# Mutational analysis of an antibody Fv against a DUF3006 protein

The target was the DUF3006 domain-containing protein of *Halalkalibacter oceani*.

Target sequence (residues cited without a prefix): MKAVIDRIVDQAFVVLLVGTEEKEMIFPKEAFSFPVKEGLQLDIELAGDQLLRAKKADTPNKADPLERLRKRQHSRYKRKER

Starting Fv (heavy chain H:, light chain L:, each numbered sequentially): VH: EVQLQQSGAELVRPGASVKLSCKASGYTFTDLPMHWVKQTPVHGLEWIGAILISVGVTVYNQKFKGKATLTADISSTTAYMELRSLTSEDSAVYFCISMNQDIGVDYWGQGTTLTVSS VL: DIVMTQSPSSLAVSAGEKVTLSCKSSQSLFNENQNKNLLAWYQQKPGLSPTLLIYWASTRDSGVPDRFTGSGSGTDFTLTITSVQAEDLAVYYCKQEQDLNTFGGGTKLEIK

In silico complex, binder last:
């Protein structure tokens, strides 16, 4: 099934948007045997909430991960404005 | 005011386990990952691992896999680190840190001193 | 694994002097996603917890005095303290954040 890397928190936690429903699922960086970056398209295999396999997808297509990221708010945190 | 209040000093025997706590207040506990760091005179600061509180996902430094276990209780806003099979090499000051490195947010607890002695 | 090397291991200077602390990584800390070098500097005063000084190699954390300047890129980084003050007595650590987290060995700064 298809997923995209939505964001990587603290360079340690990989947040996926899975399938057409864009269900958010989070995995440790070590679950991926390849370098990860935001916007990377994946083919994945799941068993419930477990990630069994992940591979880079070789067909970037209509869905532009960067466009989706622009629409999303990330963490709410107390950072001062300047 | 953000505060991370760590549990008091521990004196334990080799082979035992210990569970250190880190109580958070002054922010939404689930908004930030919790990291843990070990400090010794010989090795300085060593990163142990982190937990993403909202979902309980953990990442560990390979050196500490099997030694440390990170958990959190959202209802009590408390993070925990369990250290098992203690040896004298586990004697250290341990810090919890609520941080998001992607935006430069960083709050440290006061540290907990663990002494492993027979 | 990324190895972090700090130098010198210690130094002593007079108040008002300029100091330069070195931090080198075994691999590039430049992150293409964030377009930043993922290197932080921490200050630990005696008996206290570390505090963040600088993140992204050169961005001062809120409330950090202007005399602290981070610079460098790739594998070579520098913390410069202009006009050192007595309160700057501390151990200074760098930390890479590109692949999990690794601290350098620290530099102890003493004020004569």

All structures and binding effects described here were computed rather than measured.

## Step 1: H:V55L+H:N100K+H:V105H+L:E97N

H:V55 rested against I26, H:N100 and L:E97 grazed D10 and Q11, respectively, and H:V105 had no stable contact. The combination gave a large predicted loss, so the starting Fv remained the template. The variant could not be placed reliably on the target, and no single mutation could be blamed.

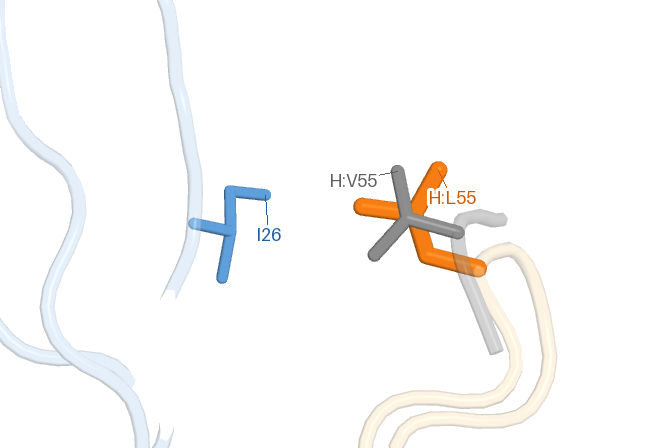
H:V55L beside I26, with the old side chain in gray, the new one in orange and the target in blue. The close-ups each come from a single predicted structure, whose polar contacts are dashed; the text counts only contacts that most of the models share.

## Step 2: H:Y107F+L:L38V+L:Y55S+L:D99E

L:L38 lay against Q11 and L:D99 formed a salt bridge with K29, while neither tyrosine engaged the target. Predicted affinity was essentially unchanged, and the template was kept. L:V38 no longer reached Q11, L:E99 only brushed K29, and L:N33 lost its packing with E38. These contacts may have contributed little, unless other changes compensated.

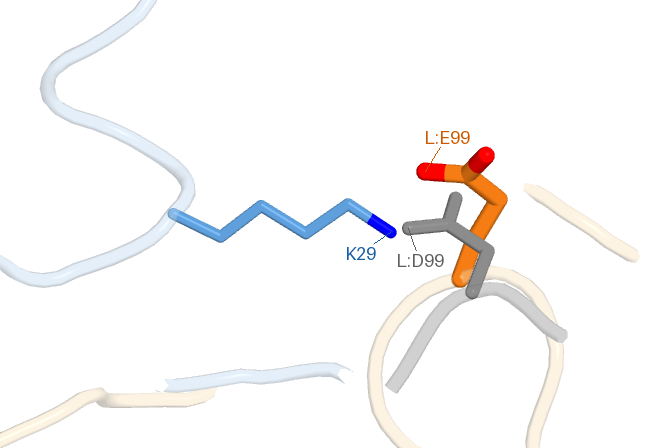
L:D99E shown with K29.

## Step 3: H:A50L

The methyl group of H:A50, in CDR-H2, sat against F13. With leucine there, the design ranked far worse and had no dependable binding mode. The space beside the aromatic ring was probably too tight for a larger side chain, even a hydrophobic one.

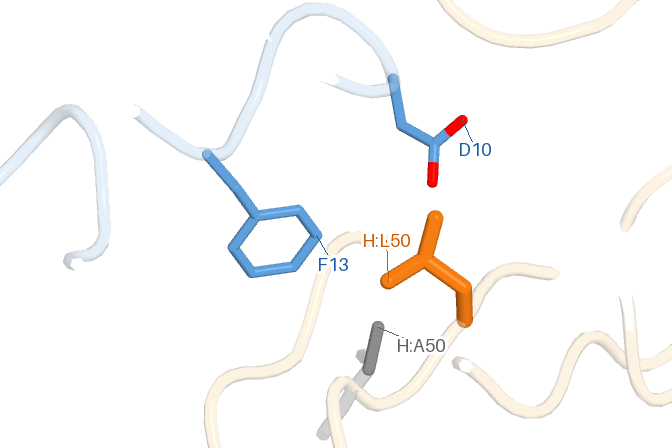
H:A50L with D10 and F13.

## Step 4: H:T58W

H:T58 made only marginal contact with F13 and P28. The predicted effect of tryptophan was negative, and the geometry of the complex became uncertain. The bulky indole may have disturbed the flanking H:V57 and H:V59, both of which touched F13.

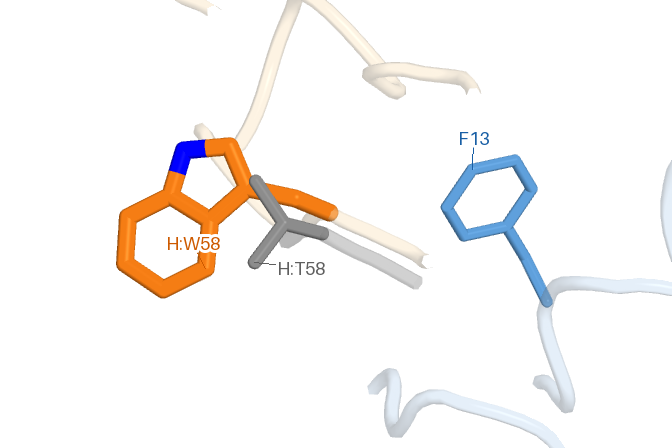
H:T58W beside F13.

## Step 5: H:A50W+H:L52V+H:Q101K+H:Y107E

H:A50 and H:L52 both contacted F13, and H:L52 also reached I26. H:Q101 lay against D10 and hydrogen-bonded to it through its own backbone, whereas H:Y107 had no regular partner. A large predicted loss followed, with no credible complex. Crowding at H:50 would agree with step 3, although the other mutations may have contributed.

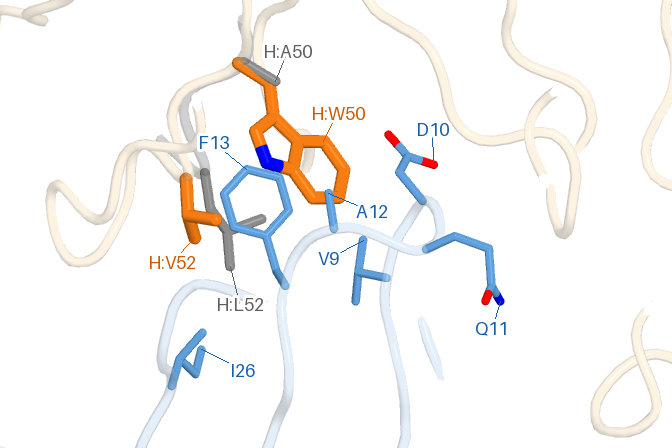
H:L52V+H:A50W superimposed on the template's pose, with D10, F13 and I26.

## Step 6: H:N100R+H:G104S+L:Y55N+L:L100I

H:N100 skimmed D10 and L:L100 rested on A12, while H:G104 and L:Y55 made no lasting contact. The variant ranked level with the template and was not adopted. H:R100 lightly touched V9 and D10, and L:I100 merely grazed Q11. L:N33 lost its packing with K37, and L:Q98 its backbone hydrogen bond to K29, suggesting that these interactions were dispensable or their loss was offset.

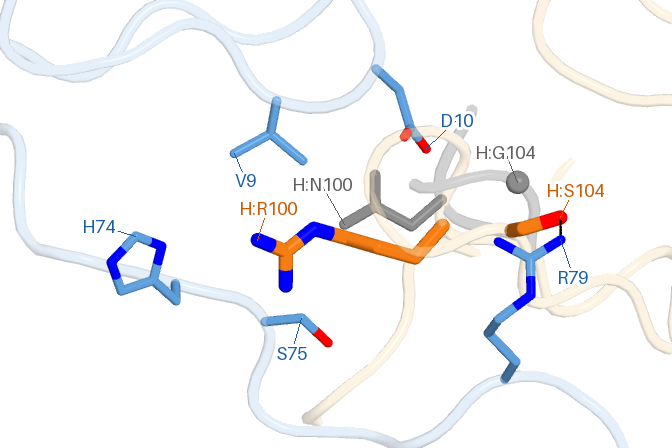
H:N100R+H:G104S with V9, D10, H74, S75 and R79.

## Step 7: H:D31E

H:D31, in CDR-H1, had a glancing contact with R76. Lengthening it to glutamate had a neutral predicted effect, and the template stood. H:E31 touched Y77 just as faintly, as might be expected of a conservative change at the edge of the interface.

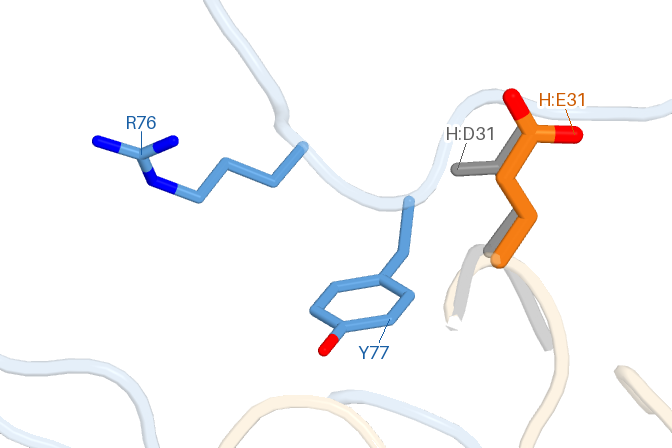
H:D31E near R76 and Y77.

## Step 8: H:I51V+H:V55L+H:D102Q+L:L100F

H:I51 brushed F13, H:V55 contacted I26, and L:L100 contacted A12. H:D102 hydrogen-bonded to the backbone of D10, despite their like charges. Together, the mutations were expected to reduce affinity sharply. No trustworthy structure emerged, so any benefit from relieving the repulsion could not be assessed. H:V55L had also featured in step 1, which made it a suspect without isolating it.

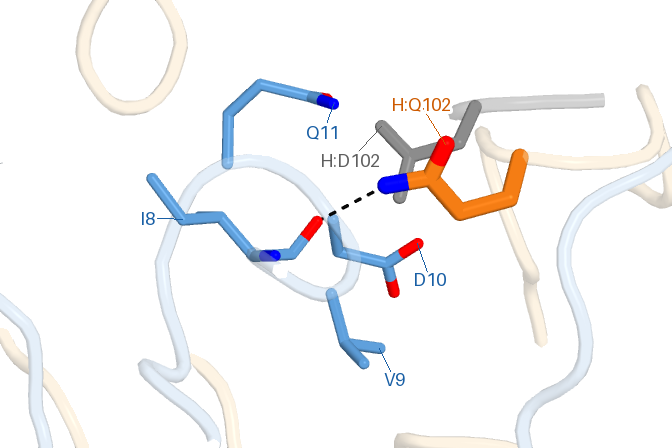
H:D102Q with I8, V9, D10 and Q11.

## Step 9: H:H35Q+H:G104D

H:H35 lay against D10 and hydrogen-bonded to it, while H:G104 had no consistent partner. Predicted affinity was far lower for the pair, and the binding mode was unresolved. Possible causes included losing the histidine contact, adding negative charge to a loop facing D10, and restricting that loop by replacing its glycine.

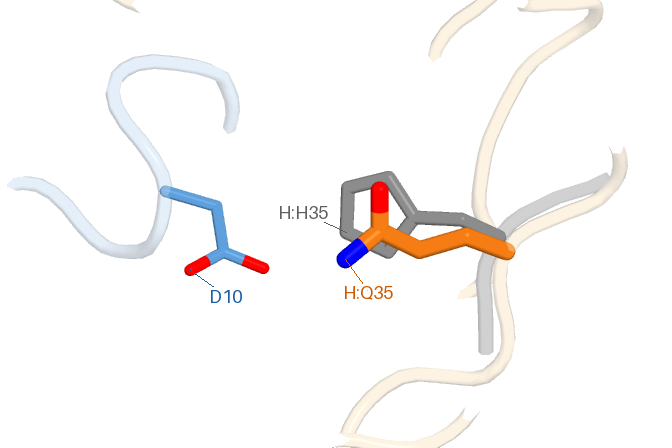
H:H35Q overlaid on the template's pose, beside D10.

## Step 10: L:N33D+L:Q34R

In CDR-L1, L:N33 contacted K37 and E38 and hydrogen-bonded to the E38 backbone, whereas L:Q34 only grazed Q11. This pair produced a predicted gain and became the new template. L:D33 kept the hydrogen bond and packing with E38, although it brought a like charge close. L:R34 added a salt bridge with E38 and a hydrogen bond to the I8 backbone, while approaching the positive R79. The new bonds plausibly outweighed the repulsions, but neither mutation was tested alone.

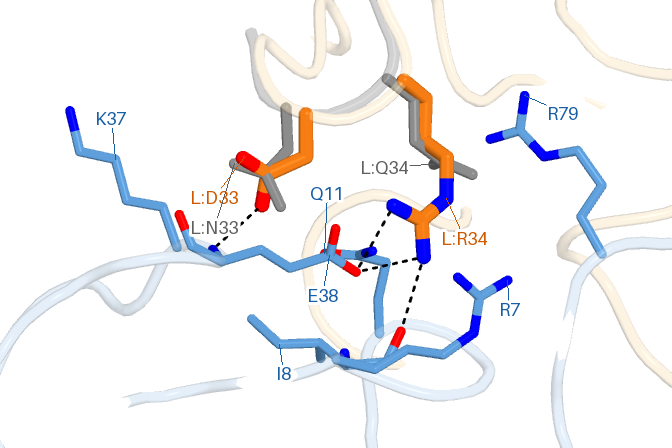
L:N33D+L:Q34R with I8, Q11, K37, E38 and R79.

## Step 11: H:A50K+L:N31T+L:D33R+L:L100R

H:A50 and L:L100 made nonpolar contacts with F13 and A12, respectively. L:N31 hydrogen-bonded to Q11, and L:D33 to the E38 backbone. The variant ranked far worse than the template and found no convincing orientation. Long, charged side chains probably suited the two nonpolar sites poorly, and the CDR-L1 hydrogen bonds may also have suffered.

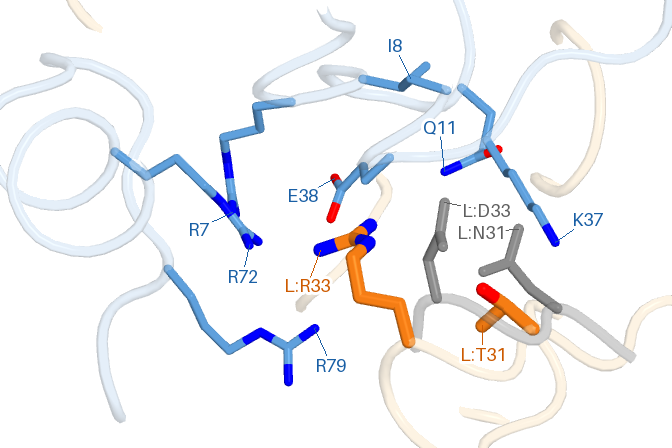
L:D33R+L:N31T superimposed on the template's pose, with Q11, K37 and E38 among the target residues.

## Step 12: H:A50V+H:V57G+L:S62R+L:L100I

H:V57 spanned F13, I26, F27 and P28, H:A50 met F13, and L:L100 met A12. L:S62 had no stable contact. The predicted effect was strongly negative, leaving no reliable complex to inspect. Since L:L100I had been tolerated within step 6, likelier causes were crowding by H:V50 and removal of the H:V57 side chain.

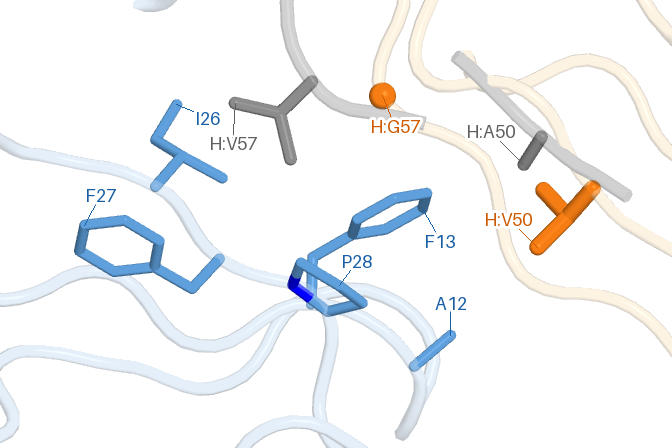
H:V57G+H:A50V with A12, F13, I26, F27 and P28.

## Step 13: H:N100K

In the template, H:N100 lightly touched D10 and Y77. Predicted affinity was higher with lysine, and the mutation was carried forward. H:K100 still only skimmed D10, while H:D102 gained a backbone hydrogen bond to that residue and H:H35 lost its contacts with it. These changes did not clearly explain the gain. A positive charge near D10 may have helped, although arginine had brought no net benefit in the combination of step 6. The result also suggested that the loss in step 1 involved the accompanying mutations.

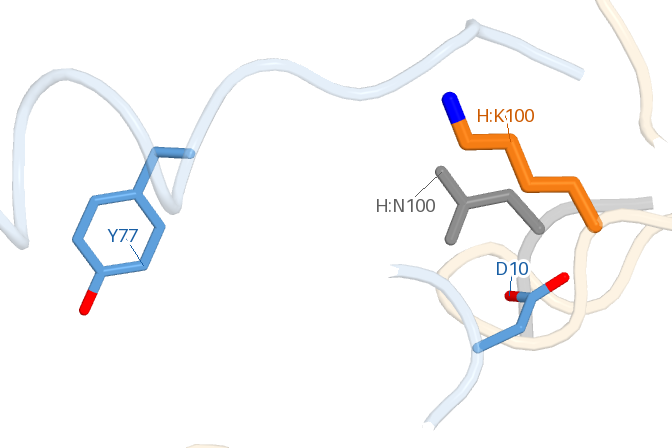
H:N100K with D10 and Y77.

## Step 14: H:L52Y+L:L100G

H:L52 nestled against F13 and I26, and L:L100 against A12. Replacing both leucines caused a large predicted loss, with no well-defined binding mode. Tyrosine may have been too bulky for the first site, while glycine left no side chain at the second.

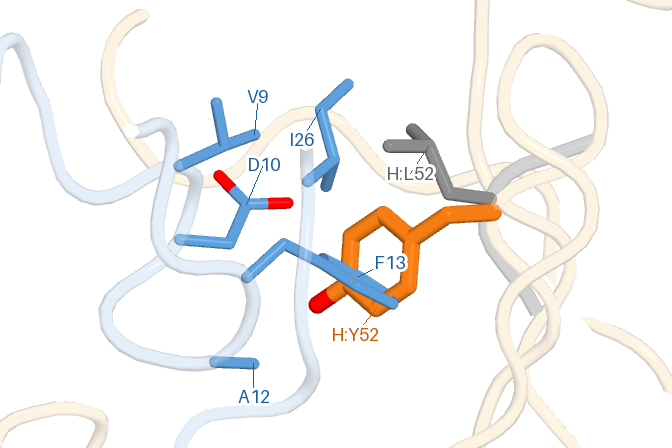
H:L52Y overlaid on the template's pose, with A12, F13 and I26.

## Step 15: H:K100R+H:I103Q+L:K36R+L:Y55Q

Of these four residues, H:K100 had a faint contact with D10, and the others had no persistent partner. The variant ranked better and replaced the template. H:R100 formed a salt bridge with D10 and lay against V9, despite the nearby positive charge of R7, and H:Q103 reached K80. Neither new light-chain residue engaged the target. The CDR-H3 contacts offered a plausible explanation, but no mutation was isolated, and the lack of this salt bridge in step 6 suggested that it depended on context.

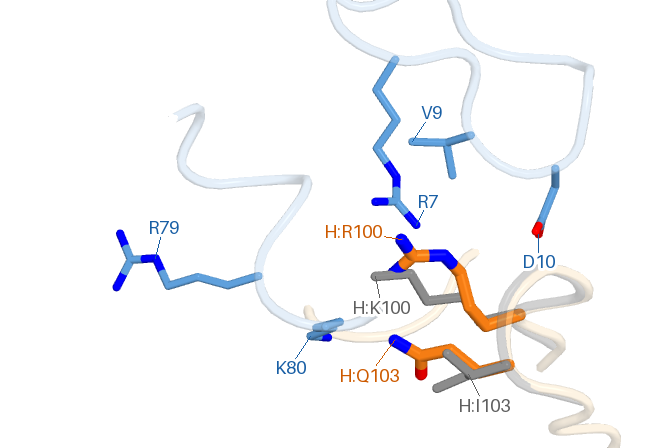
H:K100R+H:I103Q with R7, V9, D10, R79 and K80.

## Step 16: H:L52W

H:L52 still contacted F13 and I26. Tryptophan was expected to reduce affinity greatly, and the template was retained. The variant could not be positioned with confidence. In agreement with step 14, this site appeared to lack room for a large aromatic ring.

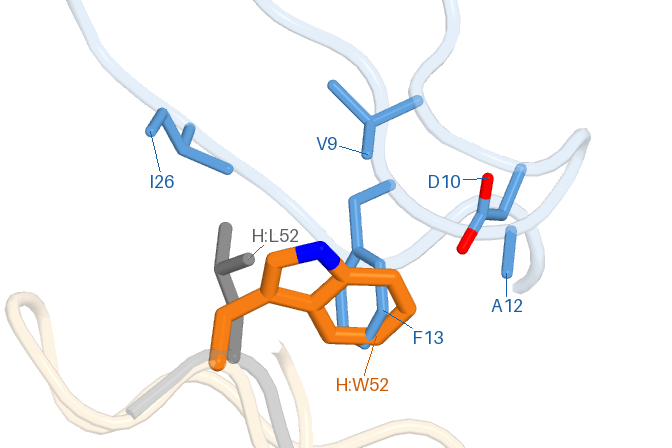
H:L52W superimposed on the template's pose, with V9, D10, A12, F13 and I26.

## The final design and the preferences of the target

The best design came from step 15 and carried H:N100R+H:I103Q+L:N33D+L:Q34R+L:K36R+L:Y55Q. It ranked far better than the starting Fv, and its interface was predicted with moderate confidence.

Final sequence: VH: EVQLQQSGAELVRPGASVKLSCKASGYTFTDLPMHWVKQTPVHGLEWIGAILISVGVTVYNQKFKGKATLTADISSTTAYMELRSLTSEDSAVYFCISMRQDQGVDYWGQGTTLTVSS VL: DIVMTQSPSSLAVSAGEKVTLSCKSSQSLFNEDRNRNLLAWYQQKPGLSPTLLIQWASTRDSGVPDRFTGSGSGTDFTLTITSVQAEDLAVYYCKQEQDLNTFGGGTKLEIK

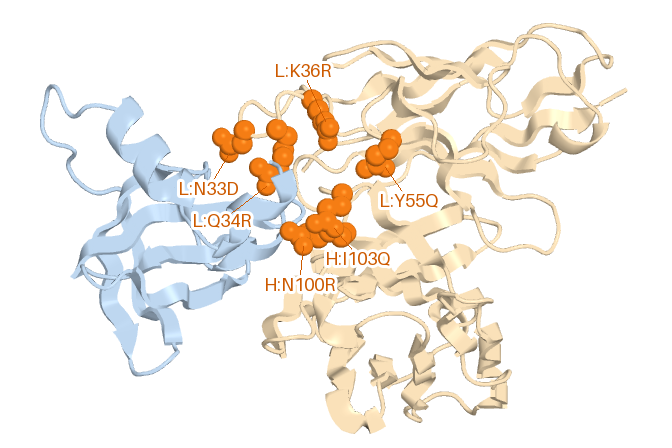
The final complex, with the target in pale blue, the Fv in pale orange and side chains that differ from the start as orange spheres.

The predictions favored a close aliphatic fit of CDR-H2 around F13 and I26: alanine at H:50, leucine at H:52, and valines at H:55, H:57 and H:59. Single mutations supported the first two choices, whereas the valines were changed only in combinations or not at all.

The predicted gains came with positive charge near the target's acidic residues. At H:100, the models favored lysine or, in a suitable context, arginine facing D10, alongside hydrogen bonds from H:Q101 and H:D102. In CDR-L1, they favored L:R34 together with L:D33 at E38. The contacts of L:L38 with Q11, L:D99 with K29 and L:L100 with A12 persisted in the final design but seemed to tolerate conservative changes.

Above all, the predictions argued against added bulk at H:50, H:52 and H:58. Less directly, they also disfavored stripping the side chain from H:57 or L:100, and placing charged residues against F13 or A12.